Q: The target is an archaeal DUF167 domain-containing protein, with this sequence: MRLKIKIHPSSSQEKILKISECEFEVWIKEKPIDGKANDSLEKFLKNYFKSKVKVIHGFTSRNKIVEVED

The starting binder is a nanobody: QVQLQESGGGLVQAGGSLRLSCAASGNTDSIYNMGWYRQAPGKEREFVAAIFSRGTTEYADSVKGRFTISRDNAKNTVYLQMNSLKPEDTAVYYCASIDTGYWGQGTQVTVSS

In silico complex, binder last:
């Protein structure tokens, strides 16, 4: 399942809001150019969805596509 | 469950001001982190502002310096003060409980030129 994720980087918070069935917004503490931001996002979403999550598009963008295993 | 109800929308001329309210009822344990979104006709819903449990705030670039989000914990209410309104601010404004995914029904804001 593919989801659109907009990140709010450099936030004081780690939070998530469901916009629609396939669209979420995520606040993360990491800066947008930090190579760890995608890893942190994947770990956060893995805990949220209880499934493996990979960033597949938008590796350096605030607007990402992730794949969530069924 | 929490119920969120927006109010304070209306018709206003460009340059004017409005204050929106988002009153929460029910299980208010889930209103610590709150946001405002808006949706114009034919467009996707977009982020406007957020206030978090520690009182820190975040804003969309398009509203910085014009909009202020605030909270009255005694009333379980979040506010959006909108100043220097522009026709492009015309939208239905929604409040949301972040992390829990509860949404209000929306309030219409119309800014005429």
């Amino acid at each position: 399942m593919r989801l659109k994720i907009k990140i709010h980087p450099s936030s004081s918070q780690e939070k998530i809001l469901k916009i629609s069935e396939c669209e979420f917004e995520v606040w993360i503490k990491e800066k947008p150019i930090d190579g760890k931001a995608n890893d942190s996002l994947e770990k956060f979403l893995k805990n949220y969805f209880k499934s493996k999550v990979k960033v597949i598009h938008g590796f350096t963008s605030r607007n990402k596509i992730v794949e969530v295993e069924d | 469950q929490v119920q969120l109800q927006e109010s304070g929308g209306g018709l206003v001329q460009a340059g004017g001001s409005l204050r929106l309210s988002c009153a929460a009822s029910g299980n208010t344990d889930s209103i610590y982190n709150m946001g405002w979104y808006r949706q114009a006709p034919g467009k996707e819903r977009e982020f406007v502002a957020a206030i978090f449990s520690r009182g820190t705030t975040e804003y969309a670039d398009s509203v910085k310096g014009r909009f202020t989000i605030s909270r009255d914990n005694a009333k379980n209410t979040v506010y959006l003060q909108m100043n220097s309104l522009k026709p492009e601010d015309t939208a239905v404004y929604y409040c949301a409980s972040i992390d829990t995914g509860y949404w209000g029904q929306g309030t219409q804001v119309t800014v005429s030129s």

Where do the two meet?

A: Every structure and outcome here is a computed prediction, with no measurement behind it. Residues are numbered sequentially along each chain, not by an antibody scheme.

The nanobody covers a patch of the target's strands and its loop from Ser11 to Glu14. In the framework, Tyr37 and Trp103 lie against target Leu17 and Ile19, Phe47 meets target His8 and Trp27, and Glu44 forms a salt bridge with target Lys4. In CDR2, Phe52 rests on target Gln13, Lys15 and Trp27, while Thr56 and Glu58 hydrogen-bond to the loop. In CDR3, Ala96, Ile98 and Asp99 run alongside target Lys15 to Leu17.

Each trial is compared with the reference, the best design so far, which begins as this nanobody.

Q: Would Asn33 to Asp be a gain or a loss for binding?

A: A predicted loss. Asn33, in CDR1, only grazes target Gln13 and Lys15. An acid might seem to suit that lysine, but the variant has no reliable pose, so the contacts leave the loss unexplained.

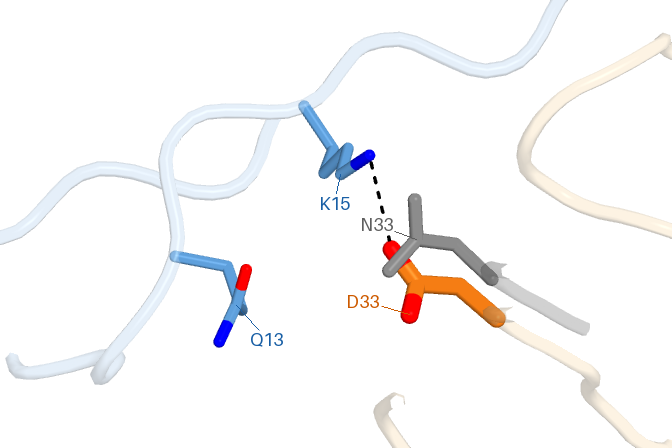
Asn33 to Asp beside target Gln13 and Lys15, with the old side chain gray, the new one orange and target residues blue. The close-ups each come from a single predicted structure, whose polar contacts are dashed; the text counts only contacts that most of the models share.

Q: Compared with the reference, does Phe52 to Tyr with Gly101 to Glu improve binding?

A: No, predicted binding declines sharply. Tyrosine adds a hydroxyl to a ring already nestled against target Gln13, Lys15 and Trp27. Glutamate brings charge where Gly101 skims the hydrophobic target Leu17. Either edit could be responsible.

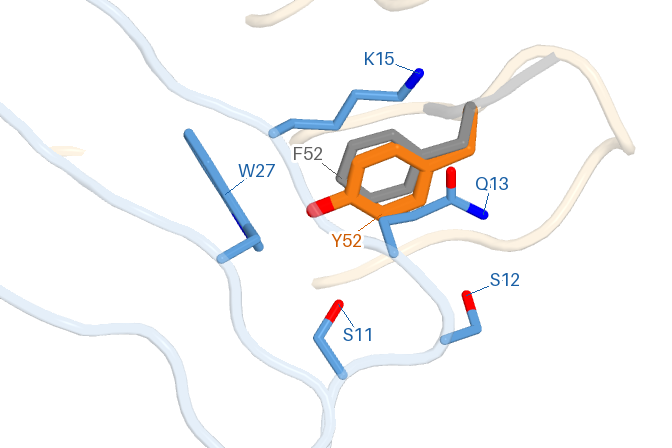
Phe52 to Tyr, overlaid on the reference pose, with target Ser11, Ser12, Gln13, Lys15 and Trp27.

Q: Is the binder improved by Glu58 to Asn with Asp99 to Leu?

A: It appears not; modelled binding is far worse. Glu58 hydrogen-bonds to target Ser11 and Trp27, which the shorter asparagine may not reach. Leucine cannot reproduce the salt bridge from Asp99 to target Lys15. Their separate costs are unknown.

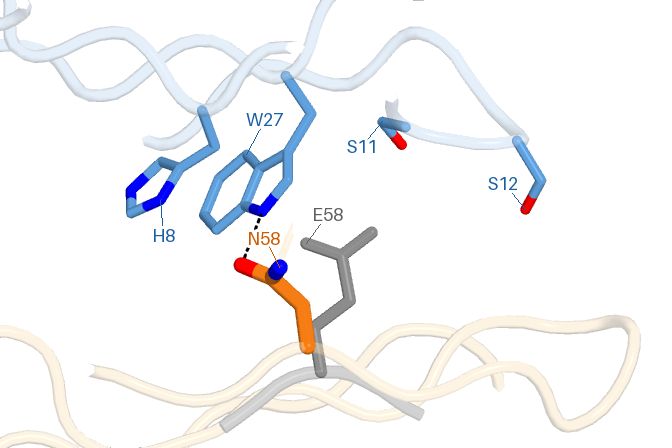
Glu58 to Asn, with target His8, Ser11, Ser12 and Trp27.

Q: Would Thr56 to Ser with Ser97 to Phe be worth keeping?

A: No, computed binding falls steeply. Serine retains a hydroxyl like the one Thr56 offers target Ser12, whereas phenylalanine adds considerable bulk where Ser97 brushes target Leu17. Crowding is plausible, but neither edit is tested alone.

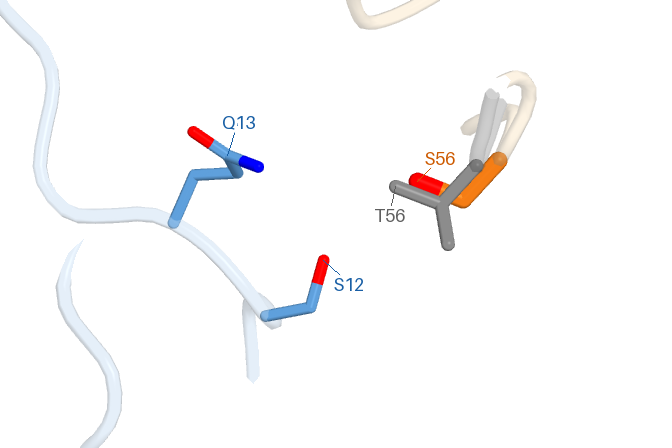
Thr56 to Ser, with target Ser12 and Gln13.

Q: Would Ile98 to Leu count as affinity maturation?

A: No, it greatly erodes predicted affinity. Ile98 sits against target Lys15 and Trp27. Leucine is the same size and similarly hydrophobic but branches farther from the backbone, which suggests that exact shape matters here.

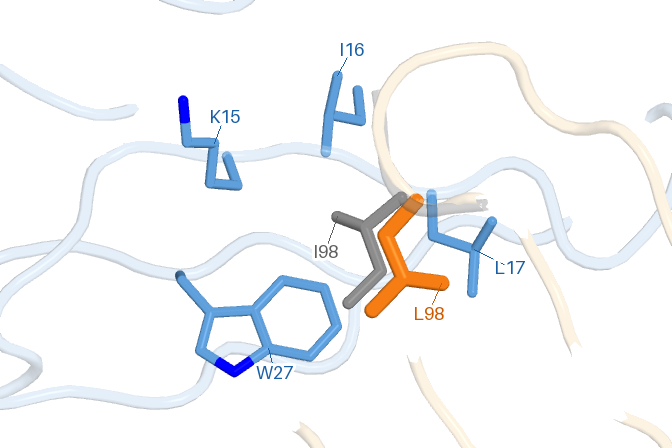
Ile98 to Leu, overlaid on the reference pose, with target Lys15, Ile16, Leu17 and Trp27.

Q: Does Asn33 to Trp with Ser97 to Thr leave binding unchanged?

A: No, predicted binding drops a long way. Both original residues make only glancing contact, Asn33 with target Gln13 and Lys15, and Ser97 with target Leu17. There may be no room for a large ring or an extra methyl, though no dependable pose confirms this.

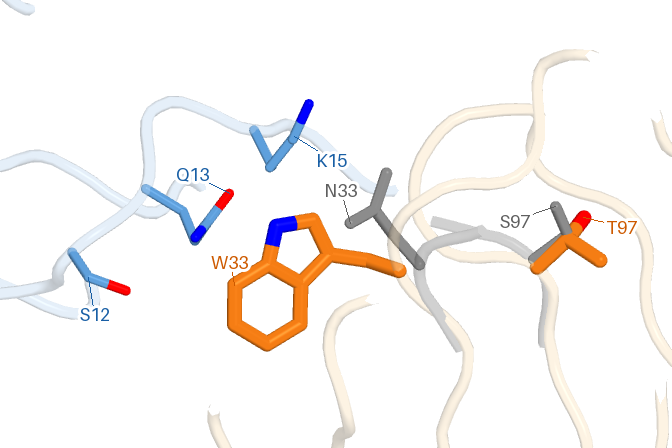
Asn33 to Trp and Ser97 to Thr, overlaid on the reference pose, with target Ser12, Gln13 and Lys15.

Q: Is Phe52 to Asn with Asp99 to Met a gain or a loss?

A: A large predicted loss. The pair removes both the aromatic ring lying against target Trp27 and the charge paired with target Lys15. A small amide probably replaces the ring poorly, but methionine may share the blame.

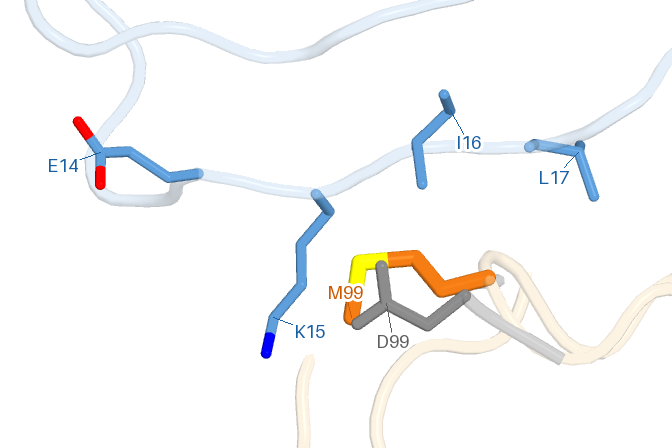
Asp99 to Met, overlaid on the reference pose, with target Glu14, Lys15, Ile16 and Leu17.

Q: Does Phe52 to Tyr with Gly101 to Phe bind better than the reference?

A: No, modelled binding declines severely. Tyrosine again adds a hydroxyl near the target loop, but again the glycine beside target Leu17 is replaced too. Losing that small, flexible residue could explain both trials just as well.

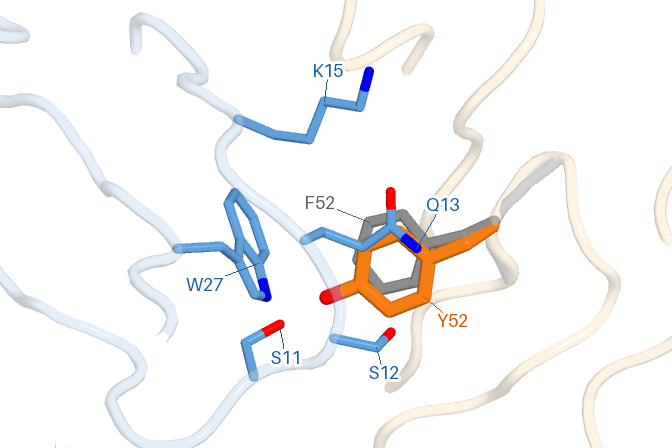
Phe52 to Tyr, overlaid on the reference pose, with target Ser11, Ser12, Gln13, Lys15 and Trp27.

Q: Is the binder improved by Ala96 to Trp?

A: It appears not; predicted binding is much worse. The methyl group of Ala96 already meets target Leu17, so a bulky indole probably cannot fit without pushing the surfaces apart.

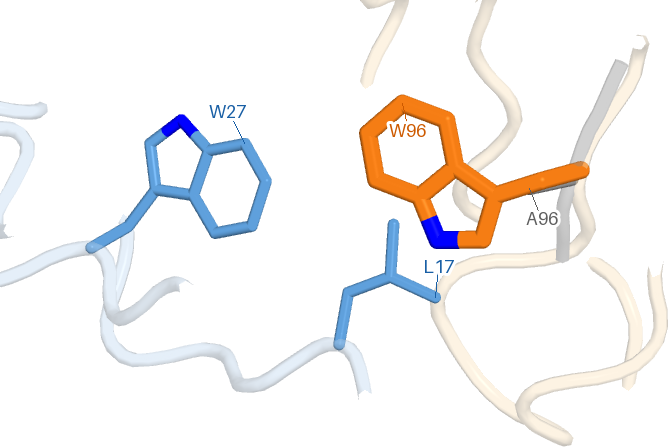
Ala96 to Trp, overlaid on the reference pose, with target Leu17 and Trp27.

Q: Would Asp99 to Tyr be worth adopting?

A: No, computed binding suffers badly. Asp99 lies along target Lys15, pairs with its charge and hydrogen-bonds to the backbone of target Ile16. Tyrosine gives up the charge, and its rigid ring may disturb that close approach to the backbone.

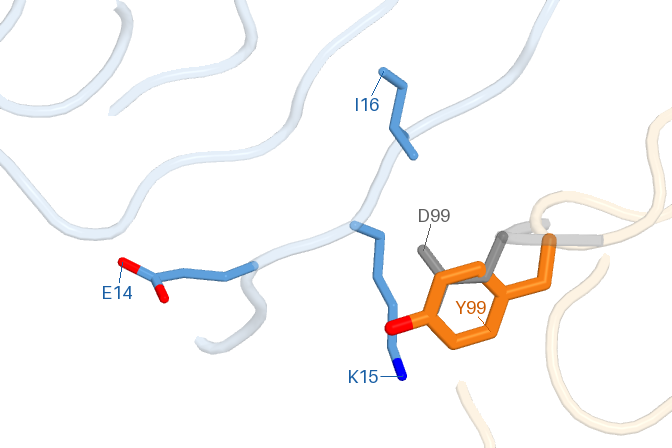
Asp99 to Tyr, with target Glu14, Lys15 and Ile16.

Q: Would Phe52 to Trp with Ile98 to Leu mature affinity?

A: No, expected affinity erodes heavily. Both original side chains press against target Lys15 and Trp27. Leu98 is very damaging alone, so this trial says little about the larger ring at position 52.

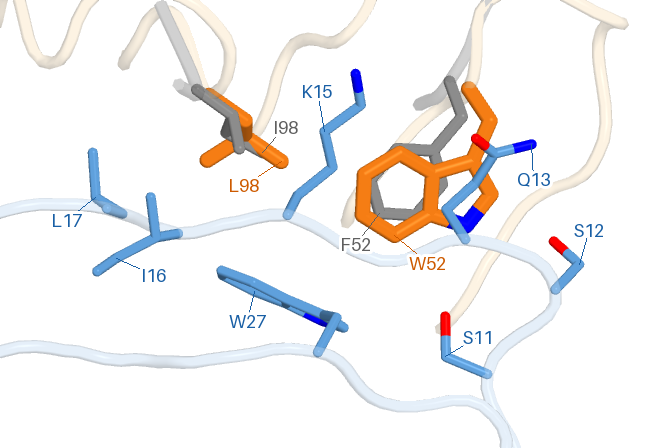
Phe52 to Trp and Ile98 to Leu, with target residues including Gln13, Lys15, Leu17 and Trp27.

Q: Does Ser97 to Gly with Asp99 to Gln leave binding unchanged?

A: No, predicted binding goes up, and both edits enter the reference. Gln99 loses the salt bridge but still lies along target Lys15 and keeps the hydrogen bonds to the backbone of target Ile16. Gly97, like serine, hardly reaches target Leu17. The charge therefore looks dispensable when a polar side chain preserves the other contacts, though neither position shows a new contact to explain the gain.

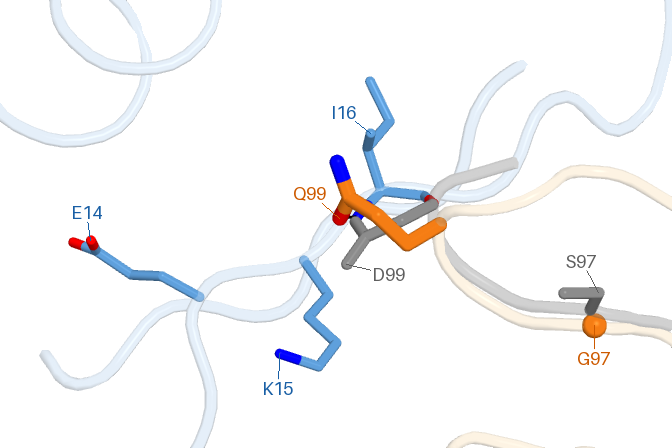
Asp99 to Gln and Ser97 to Gly, with target Glu14, Lys15 and Ile16.

Q: On this reference, is Asn33 to Asp a gain or a loss?

A: Neither; predicted binding is about the same, so Asn33 stays. The asparagine now rests against target Lys15. Aspartate makes a salt bridge there, but Phe52 loses its contact with that lysine, perhaps cancelling the benefit. The same edit may cost more in the starting design because Asp99 already claims the lysine's charge.

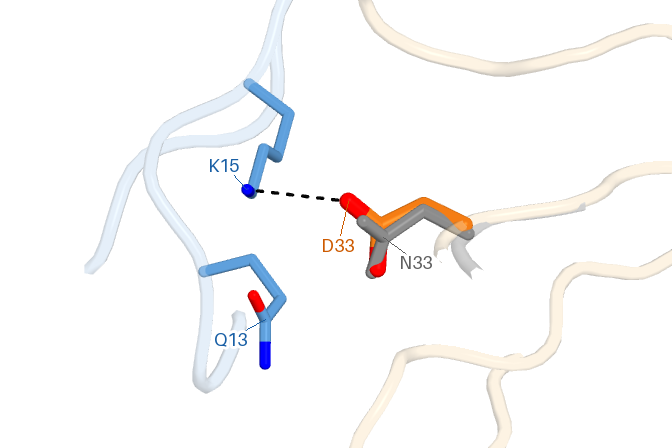
Asn33 to Asp, with target Gln13 and Lys15.

Q: Against the reference, does Arg54 to Asp improve binding?

A: No, modelled binding declines drastically. Arg54, in CDR2, has no consistent contact with the target, so direct contacts do not explain this. Reversing its charge might alter the loop's shape or longer-range electrostatics.

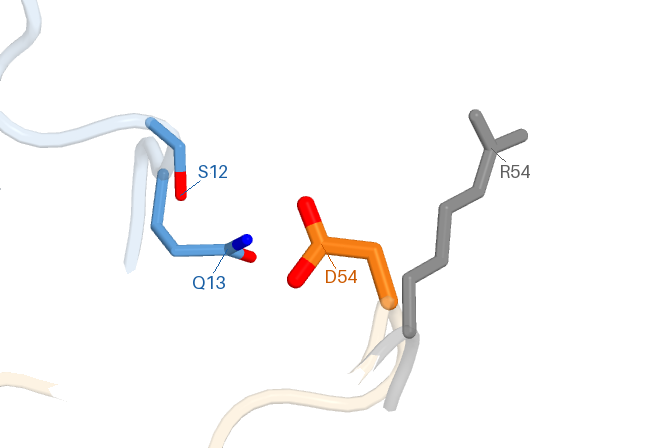
Arg54 to Asp, overlaid on the reference pose, with target Ser12 and Gln13.

Q: Is the binder improved by Phe52 to Ile with Ile98 to Asn?

A: It appears not; predicted binding worsens greatly. Two side chains that cover target Lys15 and Trp27 change together, one losing its ring and the other turning polar. That probably undermines the hydrophobic cluster around the tryptophan.

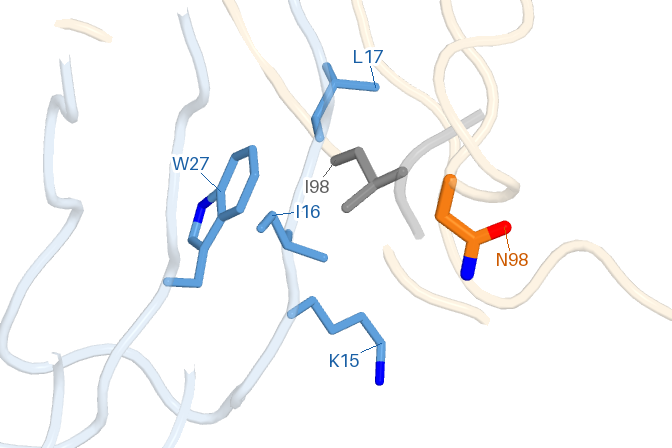
Ile98 to Asn, overlaid on the reference pose, with target Lys15, Ile16, Leu17 and Trp27.

Q: Would Phe52 to Leu with Gly101 to Lys be worth keeping?

A: No, computed binding is far poorer. Leucine lacks the flat ring that Phe52 presents to target Gln13, Lys15 and Trp27, while lysine adds length and charge near target Leu17. The two effects cannot be separated.

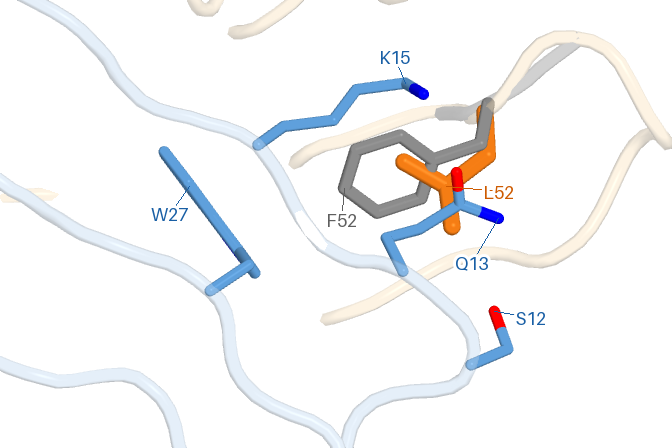
Phe52 to Leu, overlaid on the reference pose, with target Ser12, Gln13, Lys15 and Trp27.

Q: Would Tyr32 to Asn with Gly97 to Ser be affinity-maturing?

A: Yes, predicted affinity rises, and this becomes the reference. Neither residue at position 32, in CDR1, steadily contacts the target, and the restored Ser97 only skims target Leu17. Asn33 and Phe52 both stop packing against target Lys15, so the contacts do not account for the gain. Evidently Gln99 can work without Gly97.

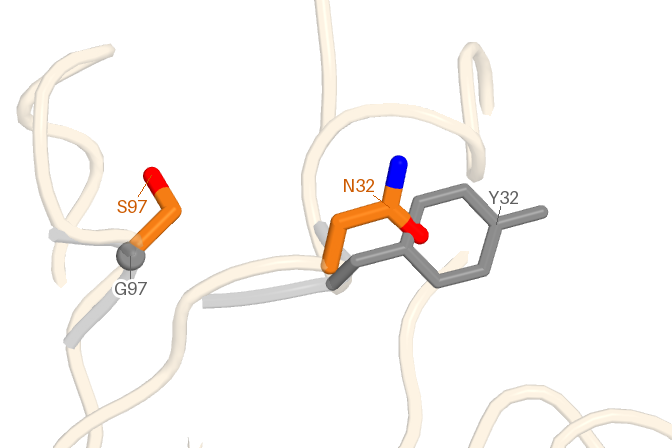
Gly97 to Ser and Tyr32 to Asn, with no target residue near enough to be drawn.

Q: Does Thr56 to Leu leave binding unchanged?

A: No, predicted binding goes up, and the edit is kept. Leucine gives up the hydrogen bond to target Ser12 and only lightly touches that serine and target Gln13. Meanwhile Asn33 settles back against target Lys15. The hydrogen bond seems expendable, and the benefit may come indirectly from a small shift in fit.

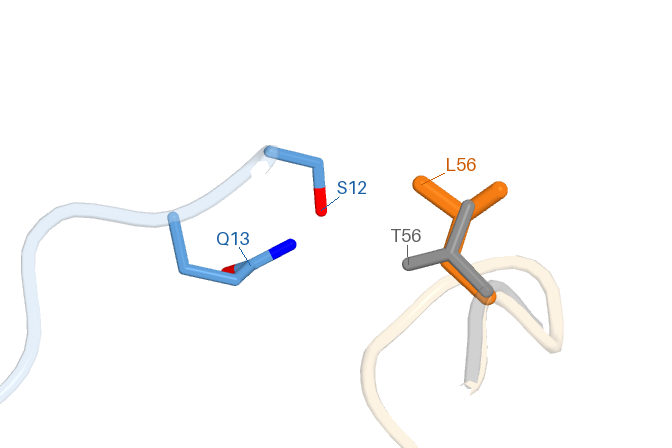
Thr56 to Leu, with target Ser12 and Gln13.

Q: Which design is best overall?

A: The one carrying Tyr32 to Asn, Thr56 to Leu and Asp99 to Gln, with position 97 back at serine. It is predicted to bind far better than the start, with moderate confidence in the modelled interface.

Its sequence is: QVQLQESGGGLVQAGGSLRLSCAASGNTDSINNMGWYRQAPGKEREFVAAIFSRGLTEYADSVKGRFTISRDNAKNTVYLQMNSLKPEDTAVYYCASIQTGYWGQGTQVTVSS

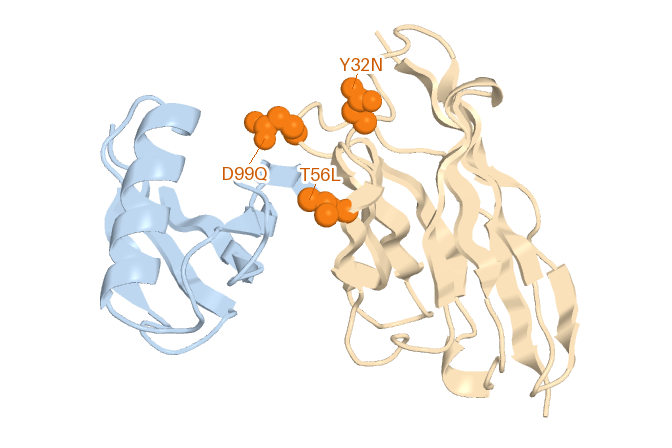
The final complex, with the target pale blue, the binder pale orange and side chains that differ from the start as orange spheres.

Q: What does this target want from a binder?

A: The predictions favor closely fitted hydrophobic cover for target Leu17, Ile19 and Trp27. The framework aromatics Tyr37, Phe47 and Trp103 supply much of it, although no trial varies them. Single edits support a small residue at binder position 96 and isoleucine at 98. Phe52, Gly101 and the hydrogen-bonding Glu58 also look worth retaining, but that evidence comes only from paired edits.

At binder position 99, the predictions favor a polar residue such as glutamine that lies along target Lys15 and maintains the hydrogen bonds to the backbone of target Ile16. A salt bridge to that lysine appears unnecessary. Beside the target loop, leucine is preferred to threonine at binder position 56.

They disfavor large aromatic rings at binder positions 96 and 99, altered branching at 98, and aspartate in place of Arg54, even though that arginine makes no lasting contact with the target.